A binder for this site on a stress-response A/B barrel domain-containing protein from leotiomyceta has two kinds of chemistry to satisfy. Acidic and basic side chains on the helices and loops need water or polar partners, while nearby hydrophobic groups on the strands shun water. The candidate here is a nanobody. All structures and binding outcomes below come from computation, not measurement.

Target sequence: MSTKPIRRVTLFKIPTEEGQEQLLAKYRTLPQEALKDGAPYLLDIQAGKAFPDQRAQDFTLAVSTVFKNKEDMLFYDTECTGHAGIKKVAMAVHEGVMIVYFESIFD

Starting nanobody: EVQLVESGGGLVQAGGSLRLFCAASGFTIKDALMSWLRQAPGKRREWVALITARGRIDYADSVKDRFTISRDNAKNTVSLQMNSLKPEDTAIYFCARSEYGGFYFLDNEYDYWGQGTQVTVSS

Predicted starting complex, target first:
């Protein structure tokens, strides 16, 4: 039985500075808006603009989230209204999204 | 075998109404995130509305207050009531299931698609 948290990296291709700022503004309030049954449930959240680098393959914004388990990650993706607000902005400004999630070998 | 079958499309004048249905088989519709998406001629497919397993509902801004998504768990169907139709609503409408949820505006989010039903709104 795994008790390790689920770590997730989300990368966005957002070509405009304005779009990057709009999406980051939503992430800035996510720690307070992401609630499950009225309580905060995200173990960690980090977000920022990618530094310019050809190896970034046009990804311009990176997000790291940590969940207690896969159930909380599914809730984040389907039910969380705080995340729903982020996805509406992302839909308007993105040109691609990549998601990878994993259990860290150091946890 | 998972299958999704849309129905209820047709020709309607601007200002009119249509109700679309999506019949699901091979899974229990209340356990999934279900969406309606549409594709107008020459355009990319766009997301229209969703309903989640817990019953959360959301709409694209272009259809908000005109379209209503609903689910009938007993019949294993999802419906889309479309009121105040406009010519720009003309499209093939698809029902789709997302197993993982998440980024509902991405086509690769959905693991099963219906064949689509045509809605044509004349001016």
């Amino acid at each position: 039985m795994s008790t390790k948290p689920i770590r997730r990296v989300t990368l966005f291709k957002i070509p405009t500075e304005e779009g990057q700022e709009q999406l980051l503004a939503k992430y800035r309030t996510l720690p307070q808006e992401a609630l499950k049954d009225g309580a905060p449930y995200l173990l960690d959240i980090q977000a920022g603009k990618a530094f310019p680098d050809q190896r970034a393959q046009d990804f311009t914004l990176a997000v790291s989230t940590v969940f207690k388990n896969k159930e909380d990650m599914l809730f984040y993706d389907t039910e969380c209204t705080g995340h729903a607000g982020i996805k509406k902005v992302a839909m308007a400004v993105h040109e691609g999204v990549m998601i990878v999630y994993f259990e860290s070998i150091f946890d | 075998e998972v299958q999704l079958v849309e129905s209820g499309g047709g020709l309607v004048q601007a200002g009119g109404s249509l109700r679309l249905f999506c019949a699901a088989s091979g899974f229990t519709i209340k356990d999934a995130l279900m969406s309606w998406l549409r594709q107008a001629p020459g355009k990319r497919r766009e997301w229209v509305a969703l309903i989640t397993a817990r019953g959360r509902i959301d709409y694209a801004d272009s259809v908000k207050d005109r379209f209503t998504i609903s689910r009938d768990n007993a019949k294993n169907t999802v419906s889309l009531q479309m009121n105040s139709l406009k010519p720009e609503d003309t499209a093939i409408y698809f029902c789709a299931r997302s197993e993982y949820g998440g980024f509902y505006f991405l086509d690769n989010e959905y693991d099963y698609w219906g064949q689509g039903t045509q809605v044509t709104v004349s001016s």

Residues are numbered sequentially along each chain, without an antibody numbering scheme. Initially, the binder's CDR2 loop meets target Asp37, Glu79 and Lys88, while CDR3 lies against target Phe12, Lys87, Met91 and Val97. Each design modifies the current lead, the best sequence so far.

Does asparagine in place of binder Gly101 loosen the hold on the target?

Prediction: Yes, greatly. This CDR3 glycine grazes target Asp77 and Thr78, whereas asparagine grazes only Asp77. Elsewhere, binder Trp47 leaves target Met91, and binder Tyr59 loses its backbone hydrogen bond to target Lys88. The added side chain may shift how the nanobody sits.

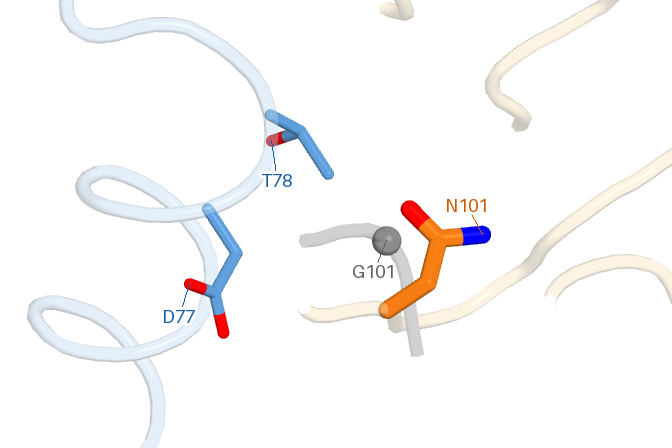
Asparagine (orange) in place of binder Gly101 (gray), with target Asp77 and Thr78 in blue. Each close-up shows one of several predicted models, with close polar atoms joined by dashes; the text counts only contacts that most of the models share.

Would glutamine in place of binder Gly101 give a better binder?

Prediction: No, a worse one. Glutamine trades glycine's light contacts for a hydrogen bond to target Tyr101, but the same Trp47 and Tyr59 contacts disappear from the binder. The new bond apparently cannot pay for that disturbance.

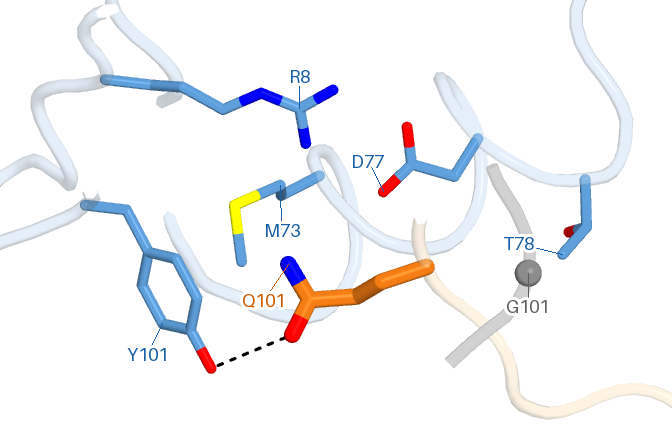
Glutamine in place of binder Gly101, near target Asp77, Thr78 and Tyr101.

Where does tryptophan in place of binder Asp58 stand against the current lead?

Prediction: Behind it. A CDR2 salt bridge to target Lys88 gives way to packing against target Thr78, Glu79 and Ala84, while binder Leu33 and Arg54 lose contacts. Bulk seems a poor substitute for the charge pair.

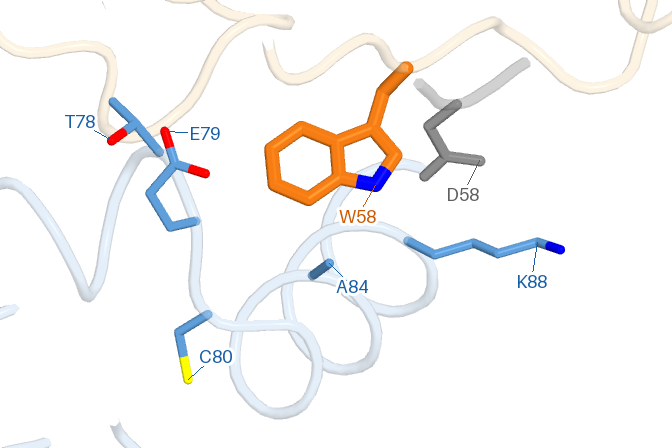
Tryptophan in place of binder Asp58, with target Thr78, Glu79, Ala84 and Lys88.

What happens to binding with alanine in place of binder Glu109?

Prediction: It likely goes up, making this the current lead. Neither residue at this CDR3 position keeps contact with the target. The backbone of binder Ala53 gains a hydrogen bond to target Glu79, but the contacts do not reveal how the mutation brings that about.

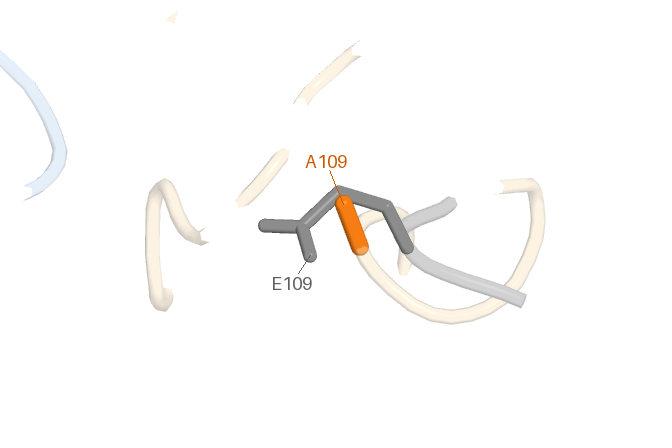
Alanine in place of binder Glu109, with no target residue close enough to draw.

Would histidine in place of binder Gly101 help or hurt?

Prediction: Hurt, badly. Histidine brushes a wider patch than glycine, including target Arg8, Met73 and Ile99, without settling against any of it. The loop may depend on glycine's small size or backbone freedom.

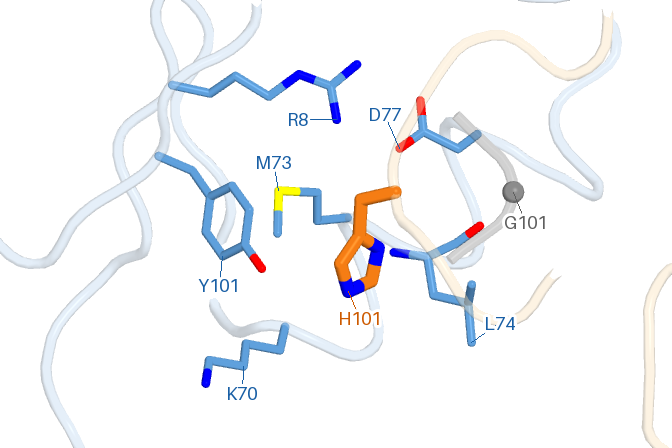
Histidine in place of binder Gly101, with the old binder laid onto the new pose near target Arg8, Met73 and Asp77.

Does serine in place of binder Lys30 weaken the hold?

Prediction: No, it is about the same, and the current lead stays. Neither side chain at this CDR1 position engages the target steadily, which fits the indifference.

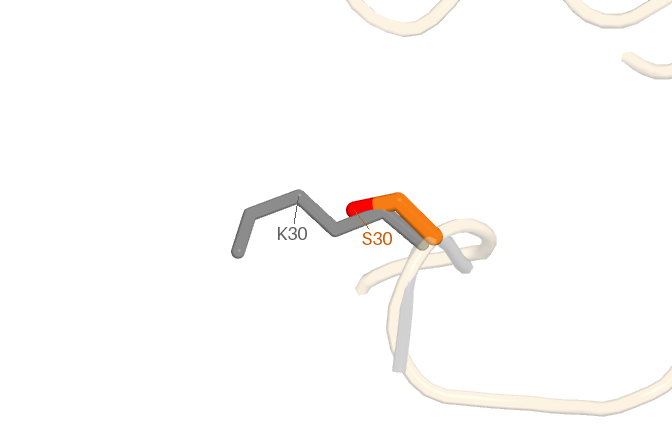
Serine in place of binder Lys30, with no target residue within drawing range.

Would ordering tyrosine in place of binder Arg54 get us a better binder?

Prediction: No, a weaker one. Tyrosine preserves this CDR2 residue's packing against target Phe75 and Glu79 and its backbone hydrogen bond to Glu79. A neutral ring cannot keep the salt bridge to target Asp37, however, which probably explains the loss.

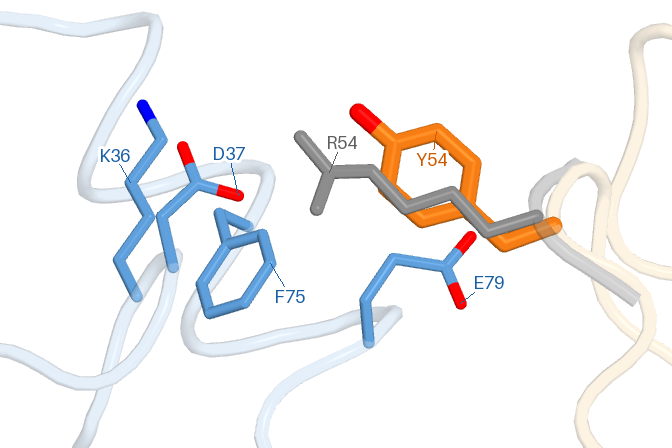
Tyrosine in place of binder Arg54, beside target Asp37, Phe75 and Glu79.

How does a binder with leucine in place of Arg56 and alanine in place of Gly102 compare with the current lead?

Prediction: It falls far behind. In CDR2, leucine rests against target Thr81 but cannot donate arginine's hydrogen bond to the target Thr78 backbone. In CDR3, alanine retains glycine's backbone bond to target Lys87. This design alone cannot divide the blame.

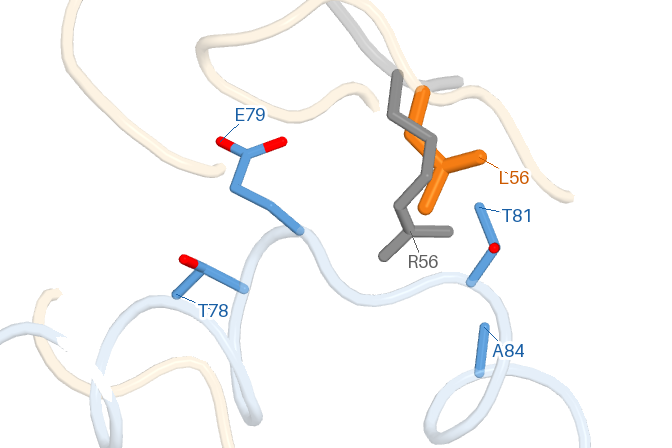
Leucine in place of binder Arg56, with target Thr78, Glu79 and Thr81.

What does alanine in place of binder Gly102 do by itself?

Prediction: Binding likely drops. The backbone bond to target Lys87 survives, so contacts offer no explanation, though a methyl group could restrict the loop. The preceding pair fares worse still, suggesting that leucine adds its own cost.

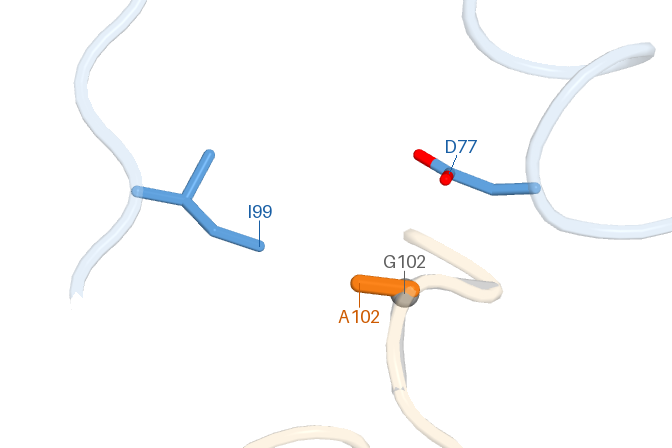
Alanine in place of binder Gly102, near target Asp77 and Ile99.

Does tyrosine in place of binder Thr52 help or hurt the interaction?

Prediction: It hurts severely. This CDR2 threonine nestles against target Glu79 and hydrogen-bonds to it, while tyrosine leans on target Thr78 instead. Binder Leu33 loses its packing, Ala53 its hydrogen bond and Arg54 its salt bridge, as though the ring pries the region apart.

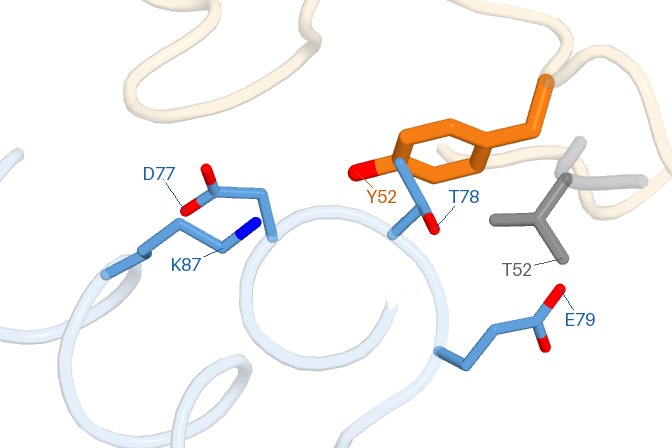
Tyrosine in place of binder Thr52, beside target Thr78 and Glu79.

Does histidine in place of binder Tyr104 reduce the grip?

Prediction: No, the grip becomes firmer, and histidine joins Ala109 in the current lead. Tyrosine presses on target Lys87, whereas histidine only skims Lys87 and Met91. Target Lys88 exchanges its hydrogen bond with binder Tyr59 for a salt bridge with binder Asp61. A smaller CDR3 ring may let that pairing form.

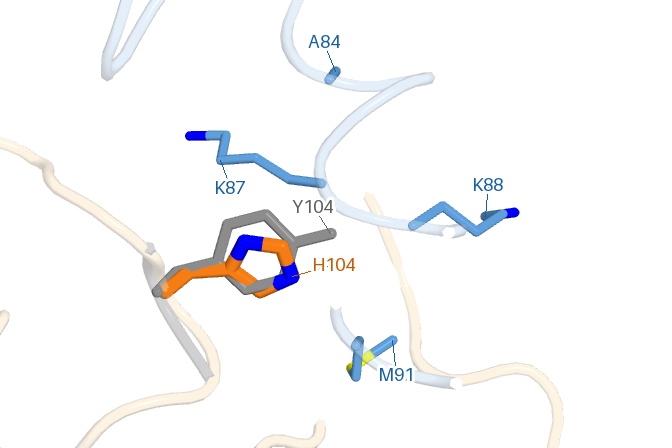
Histidine in place of binder Tyr104, with target Lys87, Lys88 and Met91.

Would histidine in place of Arg56, plus threonine in place of Tyr100, improve the binder?

Prediction: No, it gets worse. The hydrogen bond from position 56 moves from the backbone of target Thr78 to that of Glu79. Position 100, in CDR3, stays loosely associated with target Leu74 and Asp77 and now grazes Thr78. Either mutation could be responsible.

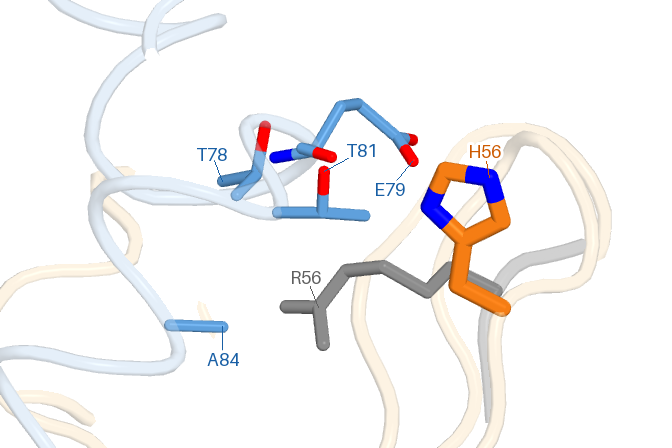
Histidine in place of binder Arg56, near target Thr78 and Glu79.

Where does a design with tyrosine in place of both binder Glu99 and Gly101 stand?

Prediction: Far behind the current lead. Both original CDR3 residues lightly touch target Leu74, but the variant cannot be placed reliably, so its contacts are unknown. The result fits the earlier Gly101 mutations, although position 99 may contribute.

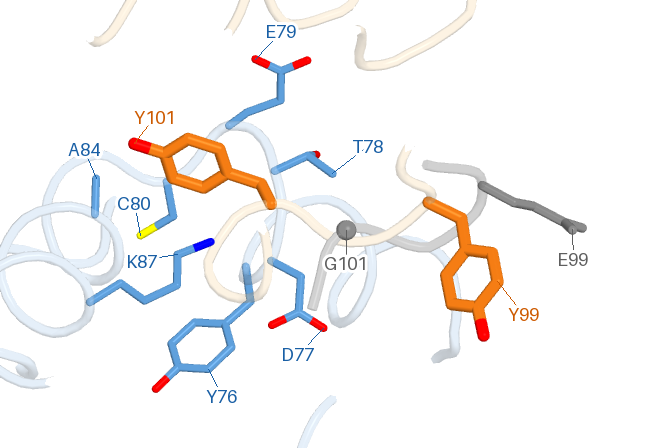
Tyrosines in place of binder Glu99 and Gly101, laid onto the earlier design's pose near target Asp77, Thr78 and Lys87.

How does binding respond to glutamate in place of binder Tyr100 and leucine in place of binder Phe103?

Prediction: It likely stays put, and neither mutation is kept. Position 100 still brushes target Leu74 and Asp77. Leucine gives up the CDR3 ring's contacts with target Thr10 and Phe12 but keeps Lys87, Val97 and Ile99. A smaller hydrophobic side chain may suffice, or the two mutations may offset each other.

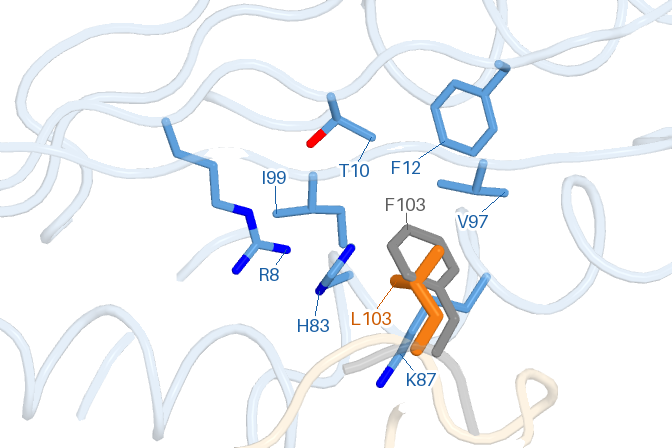
Leucine in place of binder Phe103, with target Thr10, Phe12, Lys87, Val97 and Ile99.

Would tyrosine in place of binder Phe105 help or hurt?

Prediction: Hurt, by a wide margin. This CDR3 phenylalanine sits among target Lys87, Ala90, Met91 and His94. Tyrosine leaves Ala90 and His94 for Lys88, and binder Asp61 loses its salt bridge. Burying a hydroxyl without a partner is costly, which may displace the ring.

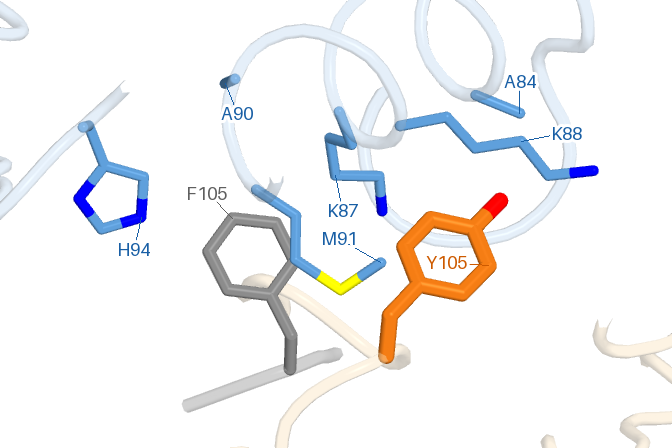
Tyrosine in place of binder Phe105, among target Lys87, Lys88, Ala90, Met91 and His94.

Do tyrosine in place of binder Arg54 and histidine in place of binder Gly101 together loosen the hold?

Prediction: Yes, greatly. Position 54 loses its salt bridge to target Asp37, its packing against Phe75 and its backbone bond to Glu79. Histidine now rests on target Met73, apparently too little compensation. Each mutation also fares poorly alone.

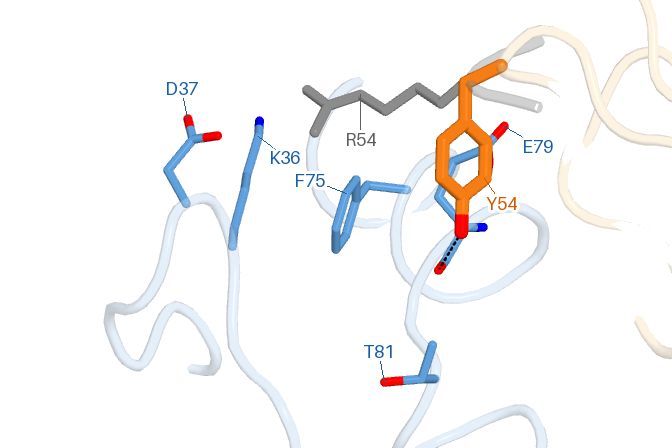
Tyrosine in place of binder Arg54, near target Asp37, Phe75 and Glu79.

Would valine in place of binder Thr52 make a better binder?

Prediction: No, a worse one. Valine lies against target Thr78 and Glu79 but cannot make threonine's hydrogen bond to Glu79. Since the two side chains are similar in size, the hydroxyl itself probably matters.

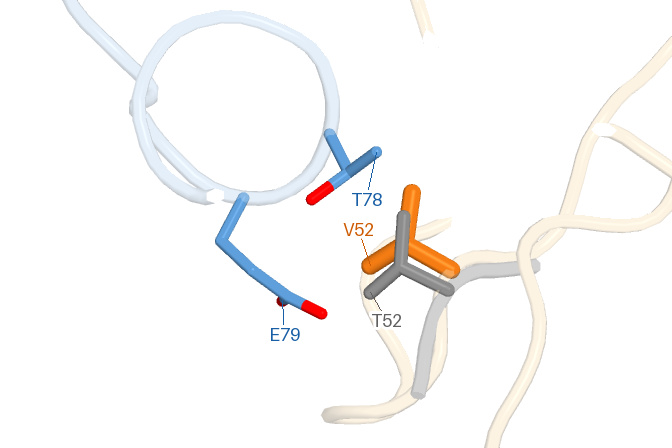
Valine in place of binder Thr52, beside target Thr78 and Glu79.

Where does a binder with glycine in place of Ala32 and aspartate in place of Glu99 stand?

Prediction: Ahead, so both mutations enter the current lead. Position 32 in CDR1 has no lasting target contact either way, and the shorter acid still only grazes target Leu74. Binder Gly102 actually loses its bond to target Lys87, and binder Phe103 leaves target Thr10. Contacts do not explain the gain, and neither mutation can be credited alone.

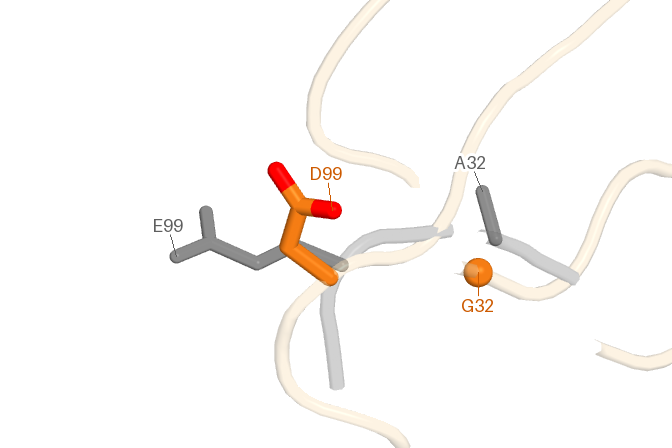
Aspartate in place of binder Glu99 and glycine in place of binder Ala32, with no target residue near enough to draw.

What happens to binding with tryptophan in place of binder Phe103 and phenylalanine in place of binder His104?

Prediction: It likely falls sharply. Tryptophan trades target His83 for Ala90, and phenylalanine presses on target Lys87, Lys88 and Met91 where histidine makes only light contact. Despite new polar contacts in CDR2, binder Gly102 loses its backbone bond to target Asp77, and binder Leu106 leaves target Val97. Together, the larger rings may crowd CDR3 out of position.

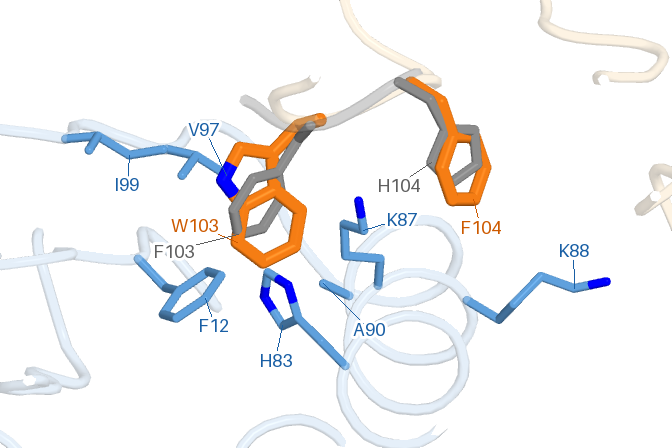
Tryptophan in place of binder Phe103 and phenylalanine in place of binder His104, with target Phe12, Lys87, Lys88 and Val97.

The best design overall carries glycine in place of Ala32, aspartate in place of Glu99, histidine in place of Tyr104 and alanine in place of Glu109. It is predicted to bind far better than the starting nanobody, with a confidently modelled interface.

Final nanobody: EVQLVESGGGLVQAGGSLRLFCAASGFTIKDGLMSWLRQAPGKRREWVALITARGRIDYADSVKDRFTISRDNAKNTVSLQMNSLKPEDTAIYFCARSDYGGFHFLDNAYDYWGQGTQVTVSS

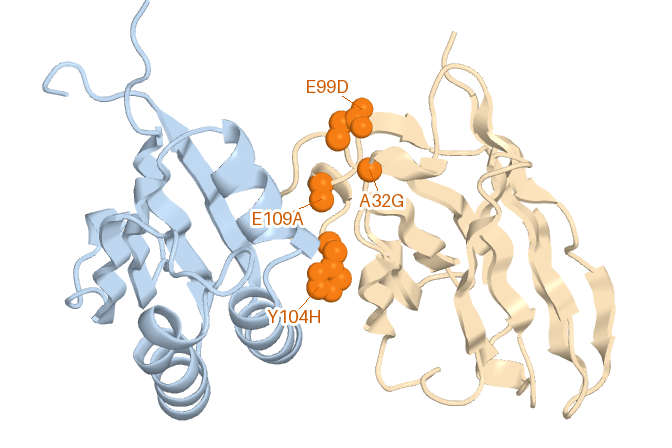
The final complex, with the target pale blue, the binder pale orange and the side chains that differ from the start as orange spheres.

The predictions favor a polar CDR2 facing this target's acidic residues. Binder Thr52 offers a small side chain with a hydroxyl to target Glu79, binder Arg54 a positive charge to target Asp37, and binder Arg56 a hydrogen bond to the target Thr78 backbone. Target Lys88 appears to prefer an acidic partner, binder Asp58 at the start and Asp61 at the end.

In CDR3, they favor hydrophobic side chains: binder Phe103 over target Phe12, Val97 and Ile99, where leucine may also serve, and binder Phe105 against target Ala90, Met91 and His94. Glycine is preferred at binder positions 101 and 102, and histidine over tyrosine at 104. The predictions discourage bulky rings at binder positions 52 and 58, a hydroxyl on Phe105, and enlarging 103 and 104 together. Every predicted gain comes from mutations that leave little or no direct target contact, so the surroundings are worth varying while the main anchors stay in place.